Minibinder variants against a Dendrobium nobile protein

The target was the reverse transcriptase zinc-binding domain-containing protein from Dendrobium nobile.

Target sequence: MGFWLLLSFALSGFIRRSTMTKVTWHKYIWHKKSALRYSVYAWLAFRGGLKTADVLVVRGIIVPNTYYFCHNEKETISHMFFECHYTFDIAKTLLPWMQNLFMRPNIHQLYDLIWENGSIATNRNYYLLTATSMVYFIWRARNDRLFGGIIDCKATTIAKIRRAISIKTHGWKI

Starting minibinder sequence: PLEQYIPYFTEDQQQLLYQIFESLGDPKDIELFLDAVREFIERTKSELEIKQGYGQIALYEQWKKEQNQ

Backbone model:
């Protein structure tokens, strides 16, 4: 779709033109095998730009200040990706090596782990794609609950992510 | 006149663009983003992509006005 191409071009252009300190996590998100839509949402997550319910009040929608996945904690980016037990369970299912972690990671820590543990380039791109796909679909699931009244169970969200990864990797030469 | 191109975006796409403008924050950074949009408009042959490029510029102007209210 032309929208995602234009947006990715504009974001890449901004990054190239910026005089700000070089940001090492950009390579995690914009790589040769990345999915543009998922990468945009992951970029916002890294910048702290995915807004909690209070930001969305700007549109005149009254939203509860409630975290819809585990209900007992504040909605923050670090909690949603992936310190929350609910979203960590999703991540462990899709990246089984995460079950060996001593602590649940935030988004920066997860991508650092993928980068450091990826000894084979083709495996690294797959894990990076999986991470951006998780960010996108978890964010979508959060918005579906908040605005749409659609409550996918954990297994349904995992299935959507697996399907998305399968579609994106179909032509990969591995 | 560029406002006519805003309806070429879904509500979700408009919301995403607003989040991007807020995340960039600094007018200098947003101008770098819009410079890339203008470059894309000049290079693409897709009418839809041209209209969406103009729509992104118009959405920025709308967002900017709302920040000054």
């Amino acid at each position: 779709m032309g929208f995602w191409l234009l947006l990715s071009f504009a974001l890449s252009g901004f990054i190239r033109r910026s005089t700000m300190t070089k940001v090492t996590w950009h390579k995690y998100i914009w790589h040769k095998k990345s999915a543009l839509r998922y990468s945009v949402y992951a970029w916002l997550a890294f910048r702290g730009g995915l807004k909690t319910a209070d930001v969305l009040v700007v549109r005149g929608i009254i939203v509860p200040n409630t975290y819809y996945f585990c209900h007992n904690e504040k909605e923050t980016i670090s909690h949603m990706f992936f310190e929350c037990h609910y979203t960590f369970d999703i991540a462990k299912t899709l990246l089984p090596w995460m079950q060996n972690l001593f602590m649940r990671p935030n988004i920066h820590q997860l991508y650092d782990l993928i980068w450091e543990n990826g000894s084979i380039a083709t495996n690294r791109n797959y894990y990076l794609l999986t991470a951006t796909s998780m960010v996108y679909f978890i964010w979508r699931a959060r918005n579906d609950r908040l605005f749409g009244g659609i409550i996918d169970c954990k297994a349904t969200t995992i299935a959507k992510i697996r399907r998305a990864i399968s579609i994106k990797t179909h032509g990969w030469k591995i | 006149p560029l406002e006519q191109y805003i309806p070429y975006f879904t509500e979700d796409q408009q919301q995403l663009l607003y989040q991007i403008f807020e995340s960039l924050g600094d007018p200098k950074d947003i101008e770098l983003f819009l410079d890339a949009v203008r470059e894309f408009i000049e290079r693409t042959k897709s009418e839809l992509e041209i209209k969406q490029g103009y729509g992104q510029i118009a959405l920025y102007e709308q967002w900017k006005k709302e920040q000054n209210q």

Every structure and outcome here was computed, and none was measured.

The first variant changed serine 23 to alanine in binder helix 2. Ser23 had hydrogen-bonded to target Arg47 through both backbone and side chain. With alanine, the binder was predicted to hold the target far less firmly. No reliable bound pose emerged, suggesting that the lost hydroxyl had helped anchor the helix. The starting design remained the incumbent.

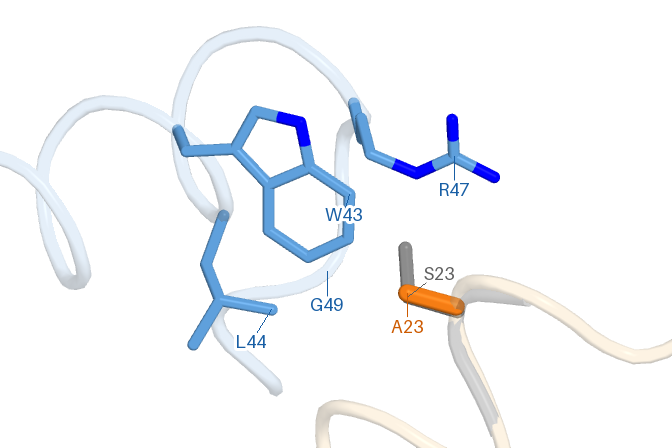
Serine 23 (gray) to alanine (orange), with target Trp43, Leu44, Arg47 and Gly49 in blue. Here and below, any dashes link polar atoms that lie close in one sampled model; some don't hold up in repeat predictions, and the text doesn't count them.

Glutamine 19 to glutamate altered a helix 2 residue that grazed target Leu44, Gly49 and Leu50. The computed binding outlook was likely neutral. Glu19 rested against target Lys51 without forming a salt bridge, so the added charge apparently bought little. The mutation was not kept.

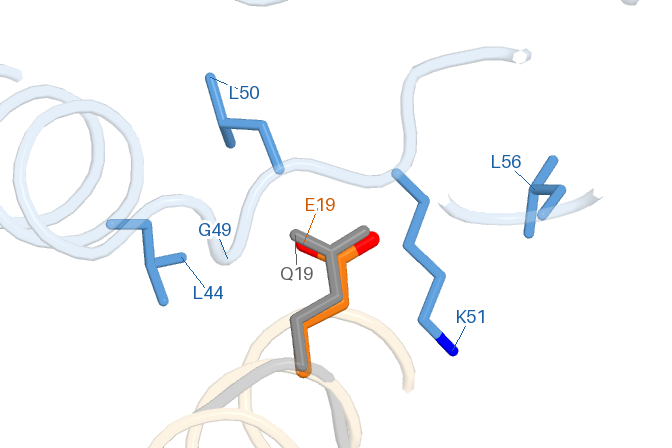
Glutamine 19 to glutamate, with target Leu44, Gly49, Leu50 and Lys51.

Phenylalanine 40 to aspartate, in helix 3, replaced a ring that lay against target Leu5, Leu6 and Phe9. Swapping in aspartate was expected to leave a far weaker binder. The variant could not be placed with confidence, plausibly because burying a carboxylate in a nonpolar patch is costly.

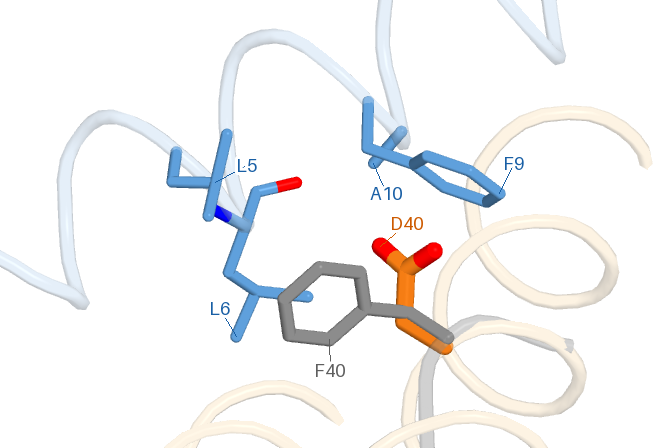
Phenylalanine 40 to aspartate, with target Leu5, Leu6, Phe9 and Ala10.

Phenylalanine 33 to isoleucine changed the helix 3 residue that packed against target Leu7, Ala10 and Leu11. As modelled, this variant bound far more loosely than the incumbent. It had no dependable pose. Isoleucine is hydrophobic too, but probably could not fill the space left by the broad ring.

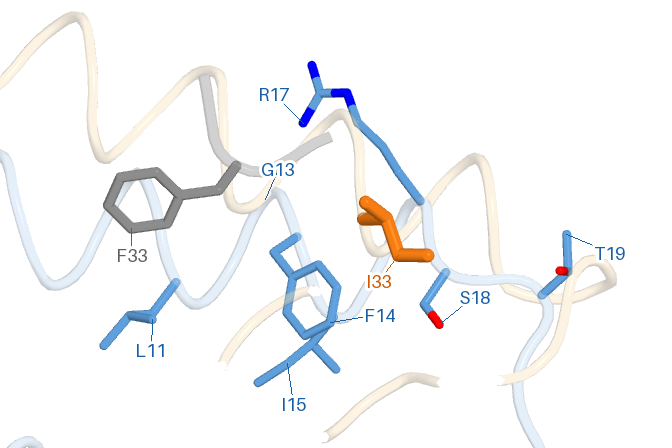
Phenylalanine 33 to isoleucine, with target residues including Leu11, Gly13 and Phe14.

Glutamate 39 to tyrosine, also in helix 3, replaced a residue that touched target Phe9 and formed a salt bridge with target Arg17. The predicted outcome for target engagement was a loss. Tyr39 only brushed Phe9, and the salt bridge was gone. Binder Leu32 and Ala36 lost contact with target Ser18 and Gly13, respectively, although binder Gln19 gained target Leu44. The charge pair had likely helped seat this part of helix 3.

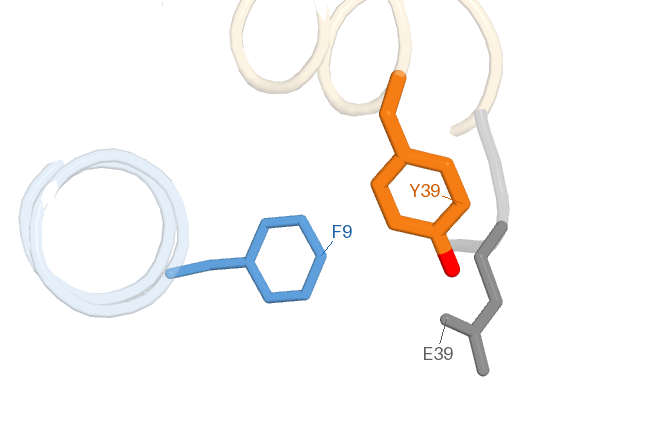
Glutamate 39 to tyrosine, with target Phe9.

Phenylalanine 40 to isoleucine put a branched aliphatic side chain where the ring had met target Leu5, Leu6 and Phe9. What this did, in the prediction, was reduce binding sharply. No trustworthy complex resulted. Since isoleucine is uncharged, buried charge alone could not account for the sensitivity of this position.

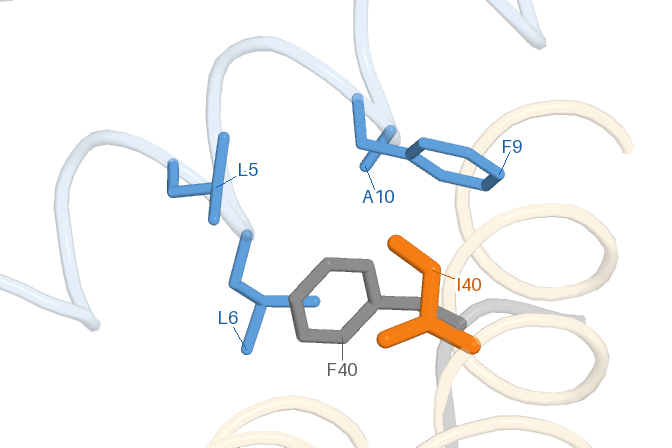
Phenylalanine 40 to isoleucine, with target Leu5, Leu6, Phe9 and Ala10.

Phenylalanine 40 to leucine offered the same target patch a side chain that branches farther from the backbone. With leucine, the modelled binder held the target far less firmly. Again the pose was uncertain. Leucine suits helices well, so the simplest reading of all three substitutions was that the patch needed the size and flat shape of the ring.

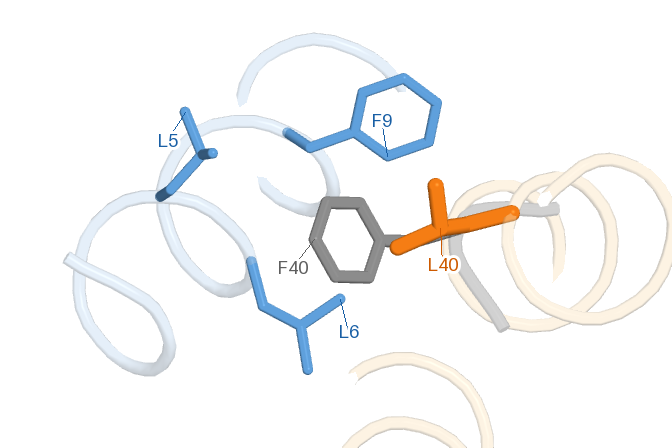
Phenylalanine 40 to leucine, with target Leu5, Leu6 and Phe9.

Glutamine 52 to leucine, in helix 4, replaced a residue that lay against target Phe3 and hydrogen-bonded to its backbone. The predicted outlook for binding was about neutral. Leu52 touched target Gly2 instead, and the salt bridge from binder Asp12 to target Arg140 disappeared. Neither polar interaction seemed essential, but the incumbent stayed as it was.

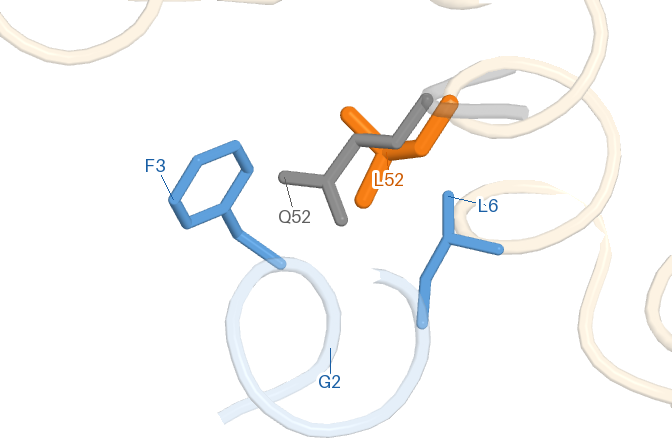
Glutamine 52 to leucine, with target Gly2, Phe3 and Leu6.

Glutamate 22 to tyrosine changed a helix 2 residue that only just reached target Lys51. The swap was predicted to leave a weaker binder. Tyr22 found no lasting contact, and the pose shifted. Target Leu44 traded binder Ile20 for Gln19, and target Val40 traded binder Leu16 for Ile20. Binder Ser23 gained contact with target Trp43 but lost a hydrogen bond to target Arg47. The cost may have come from this rearrangement.

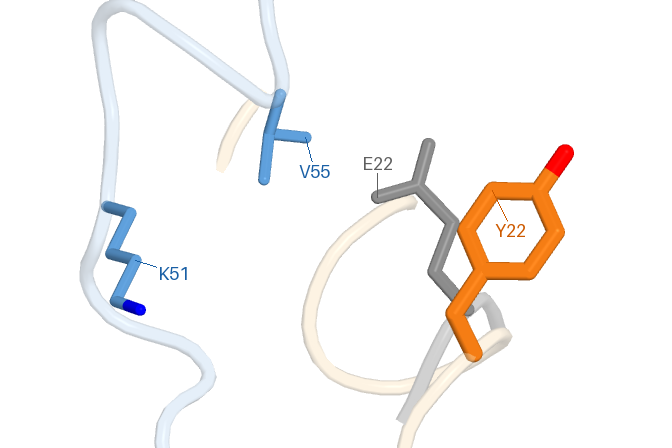
Glutamate 22 to tyrosine, with target Lys51 and Val55.

Alanine 36 to serine added a hydroxyl where helix 3 sat against target Ala10 and Gly13. This variant was computed to bind much like the incumbent. Ser36 kept those contacts and hydrogen-bonded to target Arg17 and the backbone of target Phe14. The new bonds perhaps only repaid the cost of taking the hydroxyl out of water. Alanine was retained.

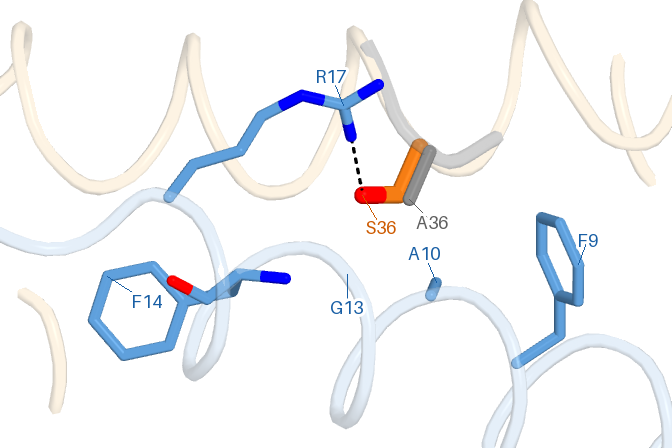
Alanine 36 to serine, with target Ala10, Gly13, Phe14 and Arg17.

Glutamine 13 to tryptophan altered a helix 2 residue that rested on target Phe3. The computed result for engagement was a large loss. No credible pose was found. Binder Phe9, Leu16, Leu17 and Gln52 already surrounded that target ring, so there may have been no room for an indole.

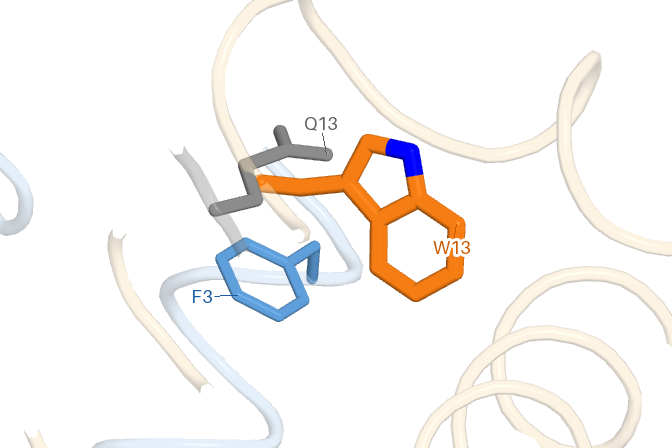
Glutamine 13 to tryptophan, with target Phe3.

Isoleucine 20 to methionine replaced the helix 2 side chain nestled among target Leu7, Trp43 and Leu44. In essence, the mutation greatly reduced predicted binding. The binder could not be positioned reliably. The compact, branched isoleucine presumably fitted this site in a way that a longer, more flexible chain could not.

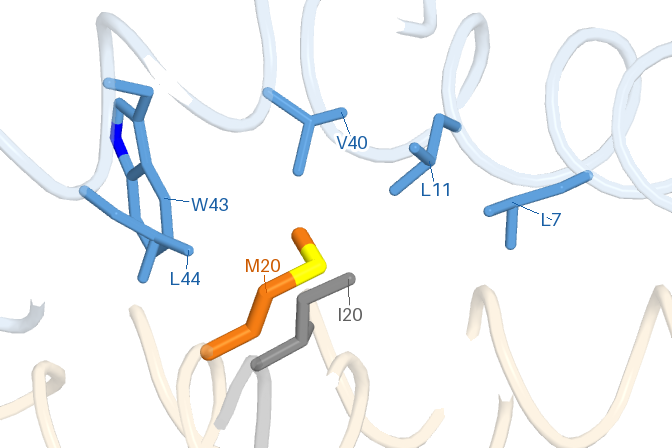
Isoleucine 20 to methionine, with target Leu7, Leu11, Val40, Trp43 and Leu44.

Glutamine 19 to methionine returned to the residue that skimmed target Leu44, Gly49 and Leu50. With methionine, the binder was predicted to hold the target more firmly. Met19 packed against Leu44 and Leu50, and binder Leu16 gained contact with target Leu7. A nonpolar chain probably covered these leucines better than either glutamine or glutamate. This variant became the incumbent.

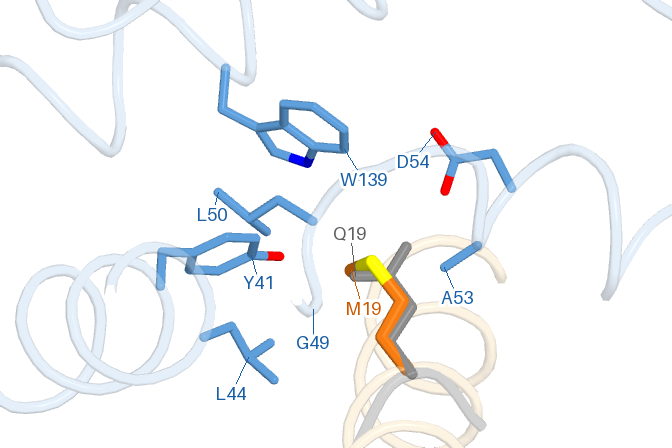
Glutamine 19 to methionine, with target residues including Tyr41, Leu44, Gly49 and Leu50.

Glutamate 22 to tyrosine was then made on the Met19 design, where Glu22 had no persistent target contact. The modelled binding outlook was likely neutral. Tyr22 found no steady partner either and was not kept. The earlier penalty for this mutation therefore seemed to depend on context; Met19 may have steadied the helix against shifting.

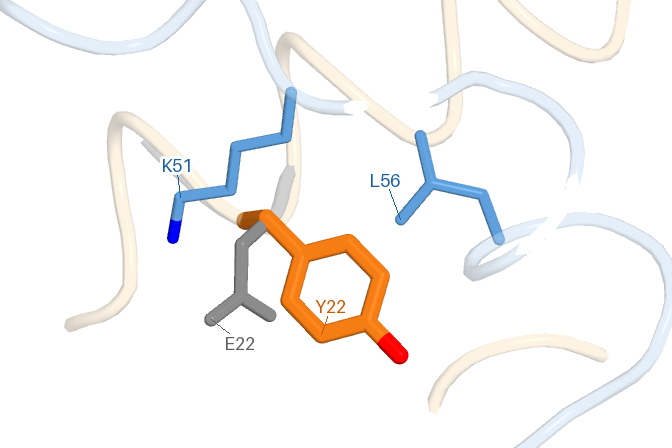
Glutamate 22 to tyrosine, with target Lys51 and Leu56.

Glutamine 56 to isoleucine changed the helix 4 residue that leaned on target Leu6. Swapping in isoleucine was predicted to make a far stronger binder. Ile56 still touched Leu6, while binder Asp35 gained contact with target Arg17 and binder Leu16 lost target Phe3. The contacts alone did not explain so large a gain, though a hydrocarbon plausibly suited the leucine better than an amide had. The variant, carrying Met19 and Ile56, became the incumbent.

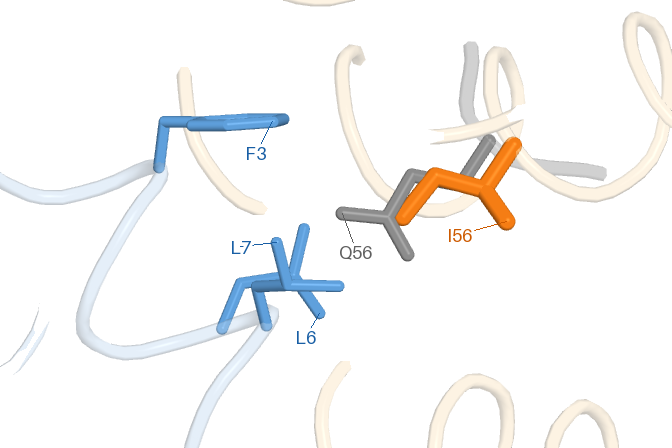
Glutamine 56 to isoleucine, with target Phe3, Leu6 and Leu7.

Isoleucine 56 to leucine exchanged the side chain on target Leu6 for its isomer. As computed, this variant bound more loosely than the incumbent. Leu56 kept the contact, but binder Gln52 no longer packed against target Phe3. Binder Leu16 and Phe33 picked up target Phe3 and Phe14, respectively. Shape appeared to matter here as well as hydrophobicity, and Ile56 stayed.

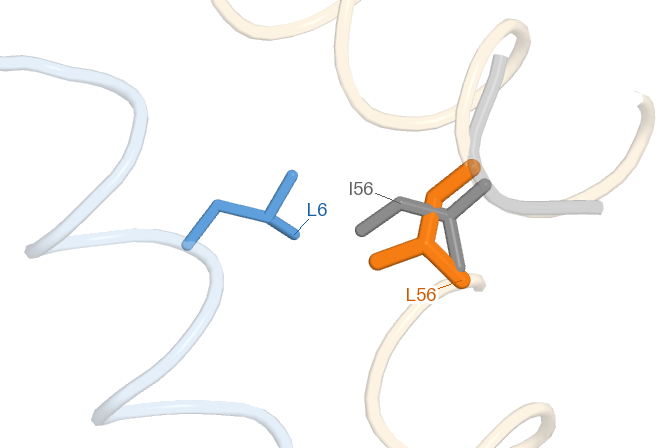
Isoleucine 56 to leucine, with target Leu6.

Glutamate 22 to aspartate shortened a side chain that, in the current incumbent, formed a salt bridge with target Lys51. The predicted outcome for engagement was essentially no change. Asp22 lay against Lys51 and formed salt bridges with both it and target Arg59, while binder Phe33 gained target Phe14. Charge pairs at the rim of an interface compete with water, which may be why another added little. Glutamate was retained.

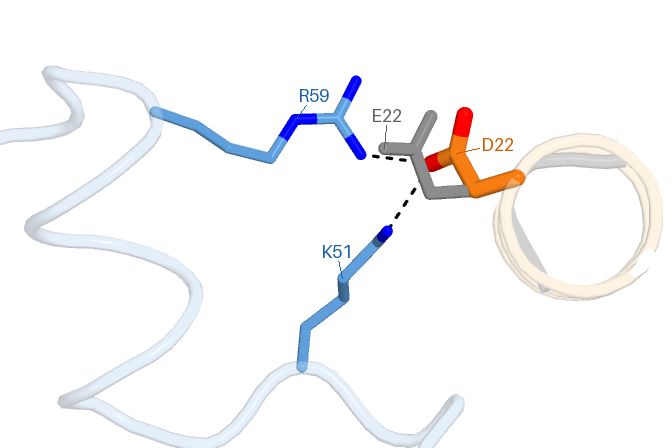
Glutamate 22 to aspartate, with target Lys51 and Arg59.

The best design overall carried glutamine 19 to methionine and glutamine 56 to isoleucine. It was predicted to bind far better than the starting design, and its interface was modelled with confidence.

Final minibinder sequence: PLEQYIPYFTEDQQQLLYMIFESLGDPKDIELFLDAVREFIERTKSELEIKQGYGIIALYEQWKKEQNQ

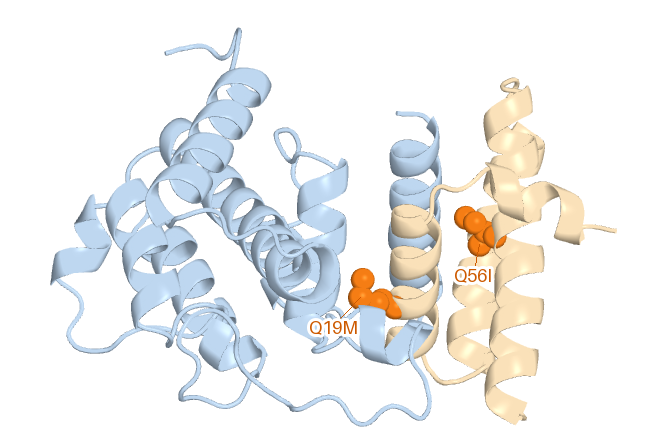
The final complex, with the target in pale blue, the binder in pale orange, and binder Met19 and Ile56 as orange spheres.

The predictions favored a closely fitted nonpolar face against the target's N-terminal helix and the neighboring surface around Trp43 and Leu44. On the binder, that meant phenylalanine at 33, against target Leu7, Ala10 and Leu11, and at 40, against target Leu5, Leu6 and Phe9. It also meant isoleucine at 20, between the two target helices. Both gains came from replacing a glutamine beside target leucines with a nonpolar residue: methionine at 19 for Leu44 and Leu50, and isoleucine, in preference to leucine, at 56 for Leu6.

Among polar residues, the predictions favored keeping binder Ser23 hydrogen-bonded to target Arg47 and binder Glu39 paired with target Arg17. Extra polar bonds at binder positions 22 and 36 brought no clear benefit, nor did leucine at 52. The binder changes to avoid, on this computed evidence, were smaller nonaromatic residues at 33 or 40, methionine at 20, tryptophan at 13, and removal of the hydroxyl at 23 or the charge at 39. Tyrosine at 22 was neutral at best.